# Changing a minibinder against a bacterial polymer-forming cytoskeletal protein

The target was a polymer-forming cytoskeletal protein from bacteria.

Target sequence: MKSEETIVIDPVGMNIVNRIAPGTKSTGTLECSGGLLVQGHFEGTLVVTDGPLVLMQGGSISGDFDCKQDAYLFGTIAPKPGGEQSQLTVGGAAFMADTLEAKADITAGVFKTYEGAQVDGRIRTGRKEPPKLA

Starting binder sequence: SYIYKSDGLIFEIFVEGERLRAIVNYPDGKKITLYIEENEISGKITDLTSKRINMLFKIYDEFYEKGLVKKPN

Predicted structure:
């Protein structure tokens, strides 16, 4: 039996109260309480607490990102302006949709990835059990 | 080498010092290379579903438990 979960974005149920709208380009440091929906472009440092980071298809981010809960990644994660890999830390689950194109290192407790997702970089788990002694 | 098969992809696993090297073979002959460490997979990571990612980390853990890879001290 084959089962495939559809990612459903419910802004009210997911406490998404912050938005970078299409056509918006922002740089700097952003600290969000509540979830953040990215439909435009953000470059810099981002901290999201008390809600998810949702990067929509068509949206793009680059820089250093700390999402304390889940991240839903449909769009583009670009390298930093100097060519360094963007860094995304996810406290919960990183959902990597089939439309994701990332040049980034992504650390998450859980990875929920779909065929088609592309990450040129590193994926790291922070929730792996300690290794047994050899 | 160790062979892991998942839904049409074939992962050929080789020990490379403190990490594993995986060659991912596609049905059309395409190949990509990944590296697996205790908590990290690196390379051009495509088509790695949750199941595949979790299994690659599990394979690393099994190799470590059997003494086939060594972690830095």
């Amino acid at each position: 039996m084959k089962s495939e979960e559809t990612i459903v974005i419910d802004p009210v149920g997911m406490n998404i109260v912050n938005r970078i709208a299409p056509g918006t380009k922002s740089t700097g440091t952003l600290e969000c309480s509540g979830g953040l929906l990215v439909q435009g472009h953000f470059e810099g440092t981002l901290v999201v607490t008390d809600g998810p980071l949702v990067l929509m298809q068509g949206g793009s981010i680059s820089g250093d990102f700390d999402c304390k809960q889940d991240a839903y990644l449909f769009g583009t994660i670009a390298p930093k302006p100097g060519g360094e890999q963007s860094q995304l830390t996810v406290g919960g689950a990183a959902f990597m949709a089939d439309t994701l194109e990332a040049k980034a290192d992504i650390t998450a407790g859980v990875f929920k990835t779909y065929e088609g997702a592309q990450v040129d970089g590193r994926i790291r788990t922070g929730r792996k059990e300690p290794p047994k002694l050899a | 080498s160790y062979i892991y098969k998942s839904d049409g992809l074939i992962f050929e696993i080789f020990v490379e010092g403190e990490r594993l090297r995986a060659i991912v073979n596609y049905p059309d002959g395409k190949k990509i290379t990944l590296y697996i460490e205790e908590n990290e997979i690196s390379g051009k990571i495509t088509d790695l579903t949750s199941k595949r990612i979790n299994m690659l980390f599990k394979i690393y853990d099994e190799f470590y438990e059997k003494g086939l890879v060594k972690k830095p001290n």

All structures and binding outcomes here were computed predictions, not measurements.

Candidate 1. E40S/Y64M gave a predicted gain over the starting design and became the running best. Binder Glu40, on a strand, had formed salt bridges with target Arg122 and Arg124. Ser40 still lay against both and hydrogen-bonded to Arg122, which gained a salt bridge from binder Glu37. The smaller side chain may have made room for that pairing. Binder helix position 64 made no lasting contact either way, but neither change was tested alone.

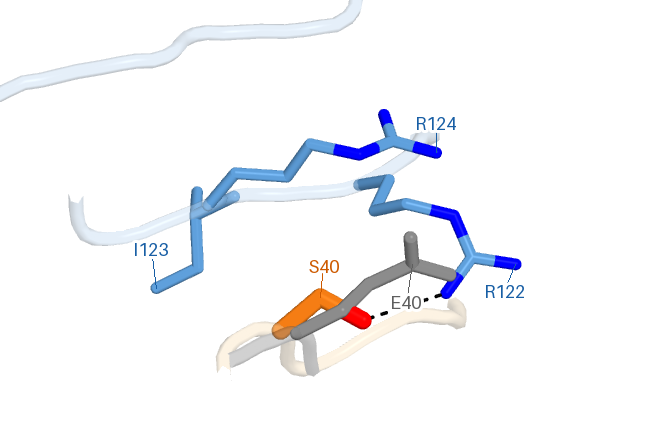
E40S beside target Arg122, Ile123 and Arg124, with the old side chain gray, the new one orange and target residues blue. Here and below, any dashes link polar atoms that lie close in one sampled model; a bond that most other predictions lack is treated as absent in the text.

Candidate 2. With N39D/S40Y, computed binding went down. Binder loop residue 39 kept its backbone hydrogen bond to target Thr125. Tyr40 rested against the target arginines without serine's hydrogen bond, and binder Glu37 lost its salt bridge, perhaps crowded out by the ring.

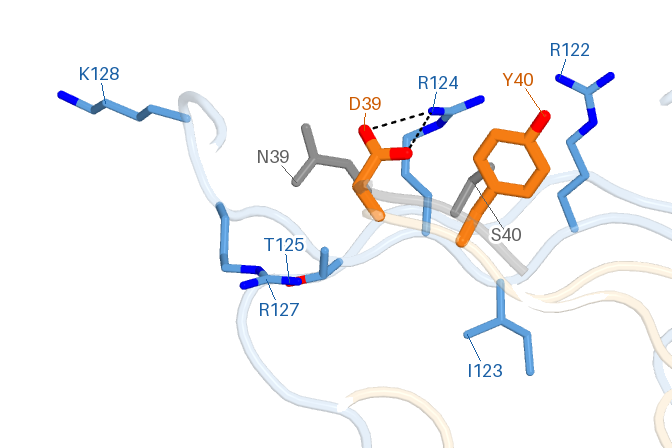
N39D/S40Y with target Arg122, Arg124 and Thr125.

Candidate 3. E37Q/S50W brought a large predicted loss, with no reliable binding arrangement. Glutamine removed the charge that had paired with target Arg122. Ser50, in the binder's helix, had hydrogen-bonded to the backbone of target Phe111 and Thr113, a close fit that tryptophan probably could not reproduce.

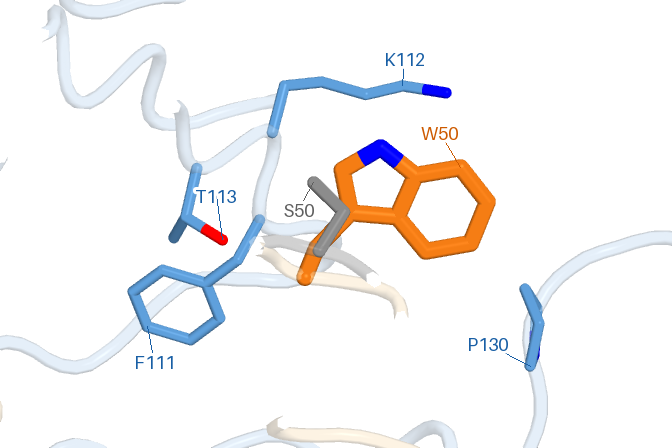
S50W near target Phe111, Lys112 and Thr113.

Candidate 4. For S40F/S50V, predicted affinity fell sharply, and the binder could not be placed with confidence. Both changes removed hydroxyls, which had bonded to target Arg122 and to the target backbone at Phe111 and Thr113. Nonpolar side chains cannot supply such bonds.

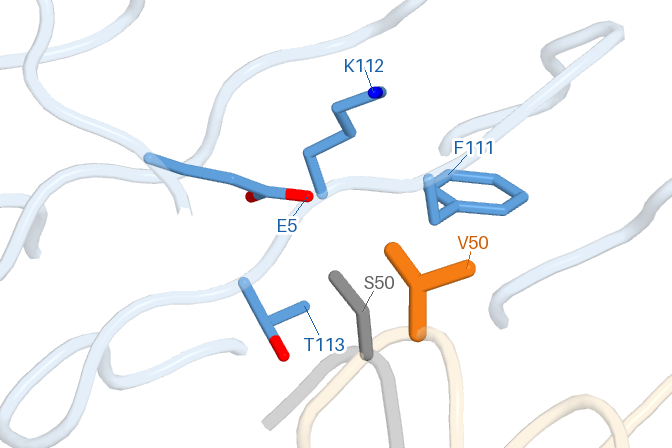
S50V alongside target Phe111, Lys112 and Thr113.

Candidate 5. S42F/I45T was predicted to destabilize the complex severely, leaving its geometry uncertain. Binder Ser42 had touched target Arg122, while the binder's strand residue Ile45 had nestled against target Val119, Arg122 and Ile123. Threonine may have been too small and polar for that patch, or phenylalanine too bulky beside it.

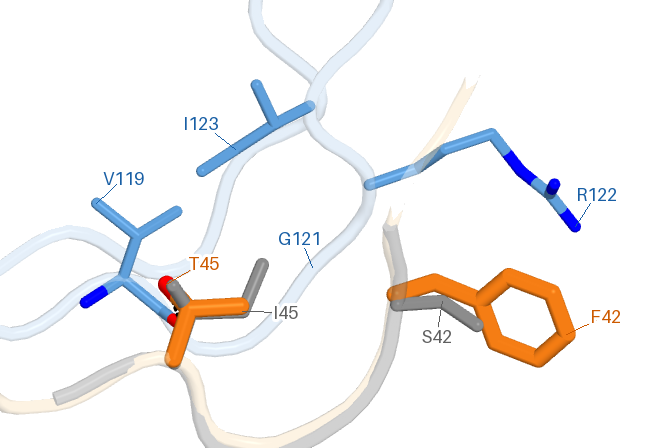
S42F/I45T with target Val119, Arg122 and Ile123.

Candidate 6. E37W/I45F sent computed binding far down. Binder Phe45 kept the contacts with target Val119 and Ile123, but Trp37 only grazed target Arg122, where glutamate had made a salt bridge. Binder Ser40 lost its hydrogen bond, and binder Arg52 its salt bridge to target Glu115. New contacts from binder Asn39 to target Arg124 and Thr125 apparently did not compensate.

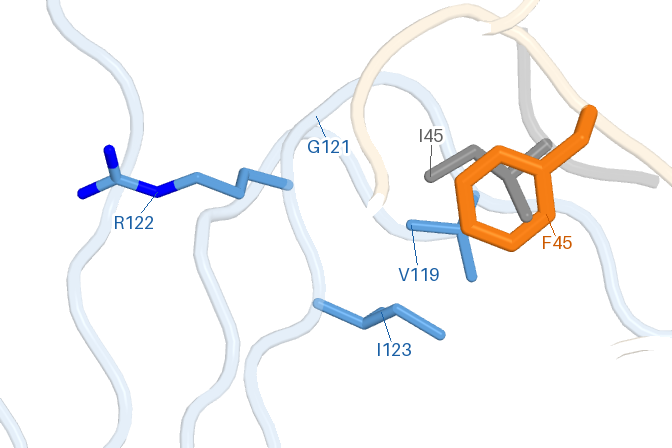
I45F among target Val119, Gly121, Arg122 and Ile123.

Candidate 7. S40D/D61K was predicted to impair binding. Binder Asp40 formed salt bridges with target Arg122 and Arg124, yet binder Glu37 lost its own, and binder Ile41 and Ile45 lost some packing. Reversing the charge at helix position 61 also removed a salt bridge to target Lys128. Together, these costs seemed to outweigh the new pairings.

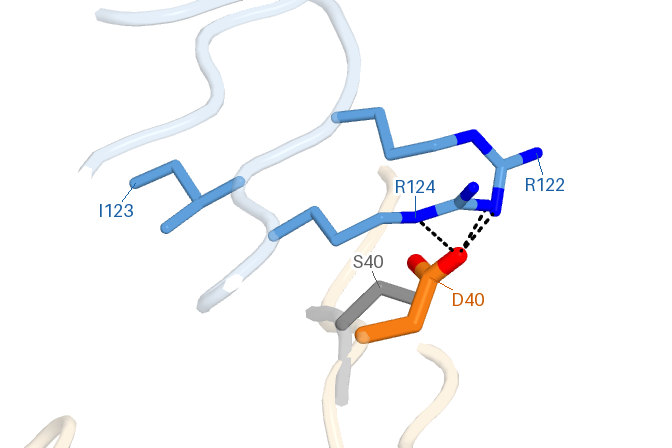
S40D facing target Arg122, Ile123 and Arg124.

Candidate 8. E38W/I41R/G43L/T49K produced a large predicted loss and no dependable complex. Binder Ile41 and Gly43 had paired backbone to backbone with target Ile123 and Gly121, and binder Thr49 had contacted target Thr113 and Glu115. Placing a charge against the nonpolar Ile123 was one plausible cause among several.

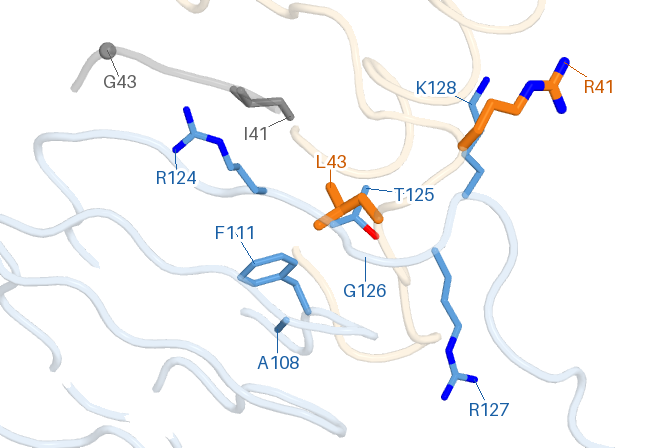
I41R/G43L overlaid on the earlier design's pose, near target Phe111, Arg124 and Thr125.

Candidate 9. Predicted affinity fell steeply with N39Q/S40G/I41R/L48H, and the binder's placement became unclear. Binder residues 39 to 41 had run along target Arg122 to Thr125, and the backbone of binder Leu48 had bonded to target Thr113. Flexible glycine next to a charged arginine may have loosened the strand pairing.

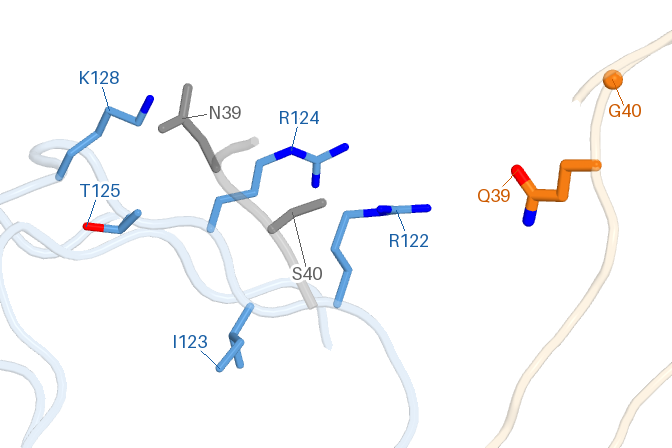
N39Q/S40G overlaid on the earlier design's pose, along target Arg122 to Thr125.

Candidate 10. E37M/N39T resulted in a predicted loss. Binder Thr39 kept the backbone bond to target Thr125 and added packing there, but uncharged Met37 made no persistent contact. Losing the salt bridge to target Arg122 was the likelier cost.

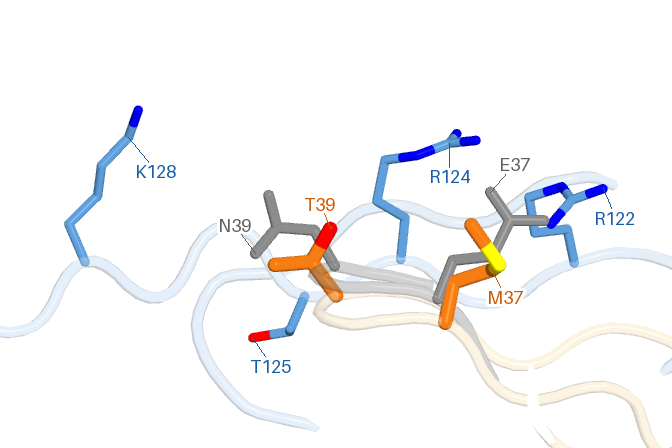
E37M/N39T with target Arg122, Arg124 and Thr125.

Candidate 11. After S40E/T46I, computed binding went down. Restoring binder Glu40 recovered its salt bridges to target Arg122 and Arg124, while that of binder Glu37 disappeared again. Binder Ile46, like threonine before it, hardly reached the target. An acid at position 40 seemed to compete with Glu37.

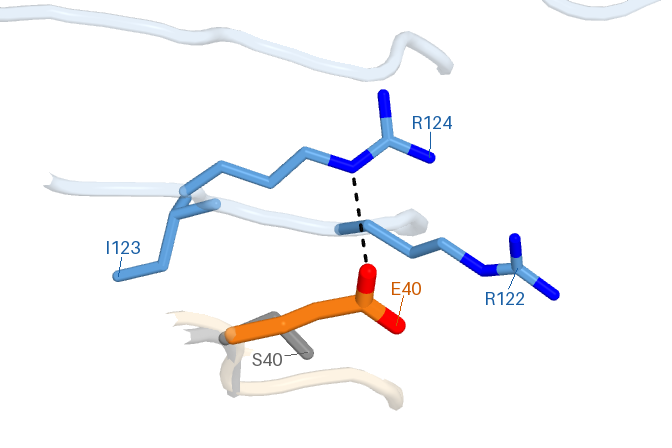
S40E next to target Arg122, Ile123 and Arg124.

Candidate 12. K44R/I45N/R52V/D61L was predicted to impair binding greatly, and no trustworthy arrangement emerged. Polar asparagine replaced the binder isoleucine that had covered target Val119 and Ile123. The helix changes removed the charges that had paired with target Glu115 and Lys128. Any of these could have contributed.

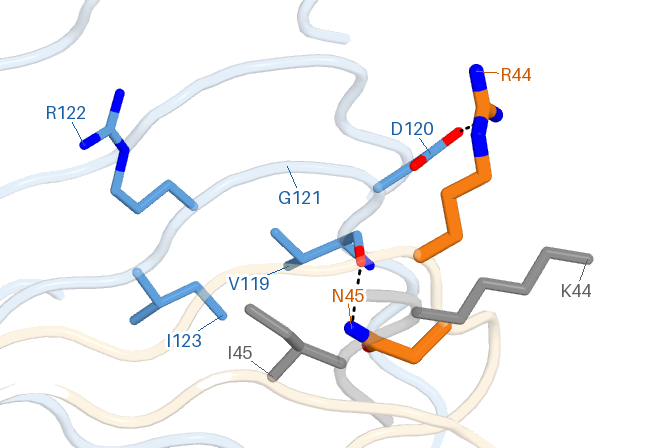
K44R/I45N across from target Val119 to Ile123.

Candidate 13. A large predicted loss followed N39T/I41G, with no well-defined complex. Binder Thr39 had been compatible with a defined interface in candidate 10, which pointed toward Gly41. Glycine has no side chain to lay against target Ile123 and generally supports strands poorly.

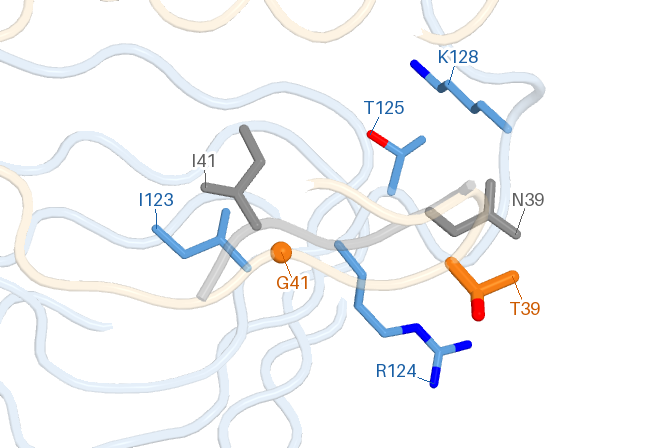
N39T/I41G near target Ile123, Arg124 and Thr125.

Candidate 14. E38D/L48V was predicted to destabilize the complex strongly, leaving the binding mode unresolved. In the binder's loops, Glu38 had only brushed target Lys128, and Leu48 had bonded to target Thr113 through its backbone. These contacts did not explain so large an effect from such conservative changes.

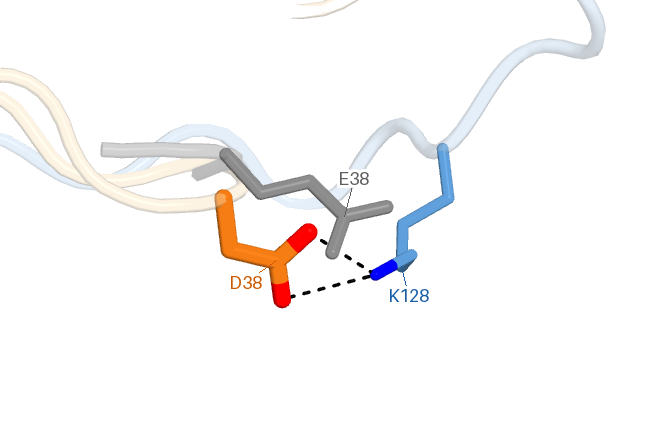
E38D beside target Lys128.

Candidate 15. With E38D/S40E/I41P/S50R, predicted affinity fell heavily and no convincing placement remained. Proline lacks a backbone amide hydrogen, so it probably disturbed the pairing of binder position 41 with target Ile123. Arginine also replaced the small binder serine that had bonded to target Phe111 and Thr113.

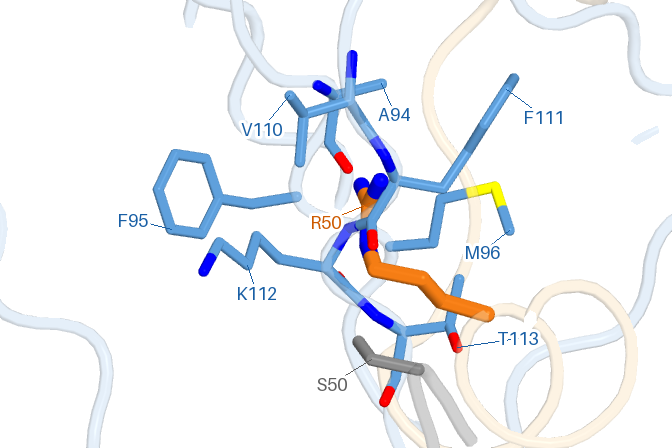
S50R overlaid on the earlier design's pose, near target Phe95, Phe111 and Thr113.

Candidate 16. G43L/K44Y drove computed binding far down, without a credible bound structure. Binder Lys44 had only skimmed target Val119 and Asp120, whereas binder Gly43 had bonded to the backbone of target Gly121. That loop may have needed glycine's small size or unusual backbone angles, consistent with candidate 8.

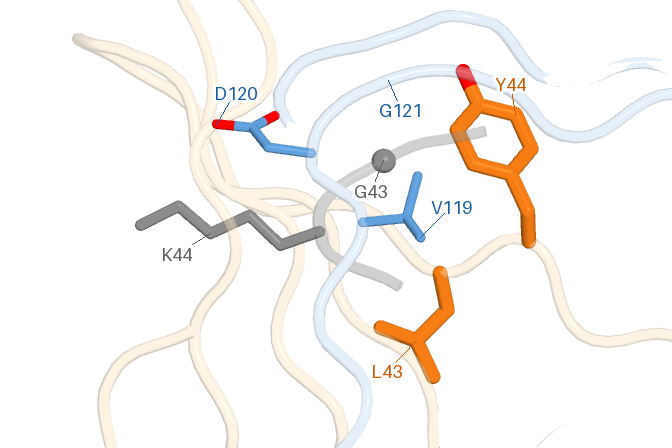
G43L/K44Y overlaid on the earlier design's pose, by target Val119, Asp120 and Gly121.

Candidate 17. With N39D/I53L, predicted affinity rose, and this design replaced candidate 1 as the running best. Binder Asp39 kept its backbone bond to target Thr125 and added a salt bridge to target Arg124, which it had not made beside Tyr40 in candidate 2. In the binder's helix, Leu53 touched target Phe111 instead of Thr113 and retained target Ile123. Binder Ile41 and Ile45 lost some packing. The new charge pair plausibly helped, though its effect was not isolated.

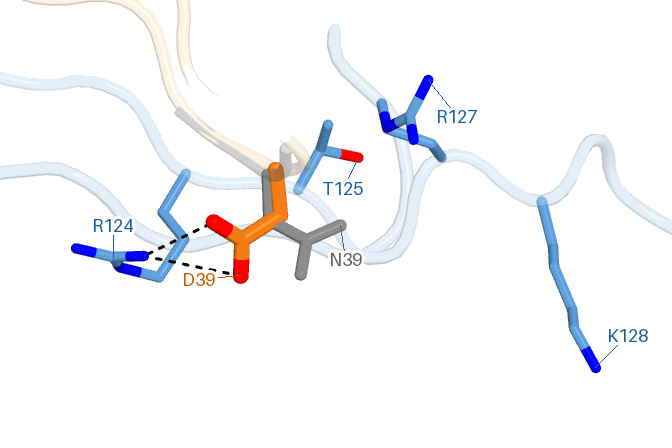
N39D with target Arg124, Thr125, Arg127 and Lys128.

Candidate 18. E38L/T46N/D47N/M64Y was predicted to improve binding and became the running best. Binder Glu38 and Met64 had made no lasting contacts. Now Leu38 lay along target Lys128, Glu129 and Pro130, its backbone bonding to target Arg127, and the restored Tyr64 also met Pro130. Binder Asn46 settled against target Gln118, while Asn47 kept the bond to target Gly116 and added a backbone bond to target Ala117. Covering the proline and removing an acid beside target Glu115 may both have helped.

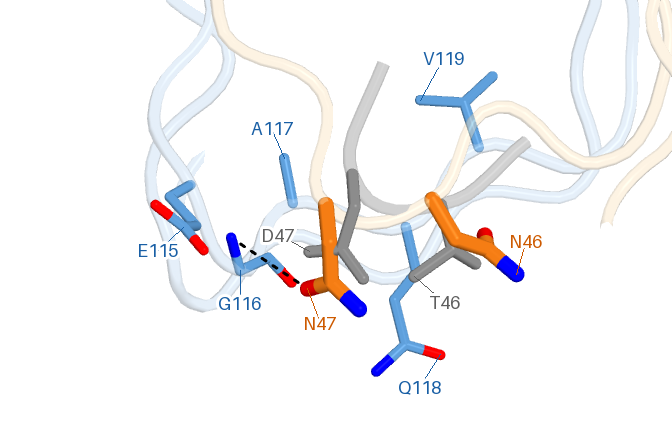
T46N/D47N along target Glu115 to Val119.

Candidate 19. L38M/S42A/T49K/S50N gave a large predicted loss against candidate 18, and the complex could not be modelled reliably. Binder Leu38 had covered the target loop around Pro130, while Ser42 and Thr49 had touched target Arg122 and Glu115, respectively. Disturbing binder Ser50's bonds to target Phe111 and Thr113 was again a plausible cause, although that serine was never changed alone.

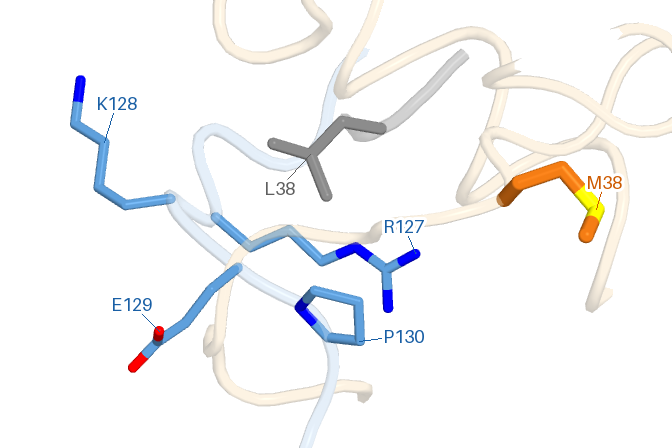
L38M overlaid on the earlier design's pose, against target Arg127 to Pro130.

The best design overall was candidate 18, which carried E38L/N39D/E40S/T46N/D47N/I53L and showed a large predicted gain over the start.

Final binder sequence: SYIYKSDGLIFEIFVEGERLRAIVNYPDGKKITLYIELDSISGKINNLTSKRLNMLFKIYDEFYEKGLVKKPN

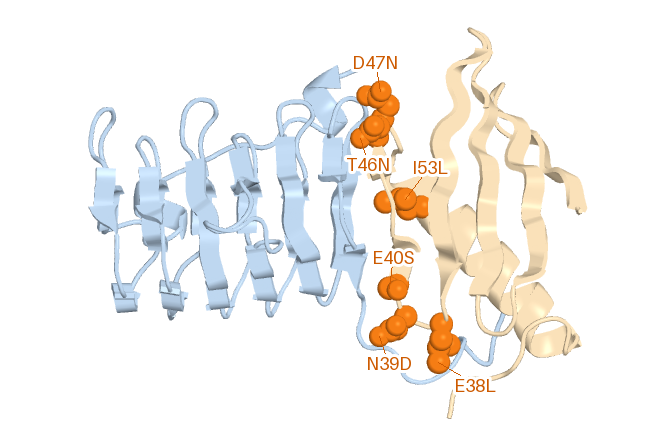
The whole final complex, with the target pale blue, the binder pale orange and side chains that differ from the start as orange spheres.

Against this target, the predictions favored backbone pairing, with binder positions 39, 41, 43, 45 and 47 following the target from Thr125 back to Ala117. They favored keeping nonpolar Ile41 and Ile45 against target Ile123, glycine at binder position 43, and the small hydroxyl-bearing Ser50 beside target Phe111 and Thr113. Every candidate that replaced one of these four binder residues suffered a large predicted loss, though always alongside other changes.

Around that core, the predictions favored acids at binder positions 37 and 39 for target Arg122 and Arg124, with serine rather than an acid or an aromatic ring at 40. As a group, they also favored neutral asparagines at binder positions 46 and 47, and Leu38 and Tyr64 against target Pro130. The changes to avoid, by these predictions, were those likely to crowd or loosen the backbone pairing, and those that gained a contact at the expense of a neighboring salt bridge.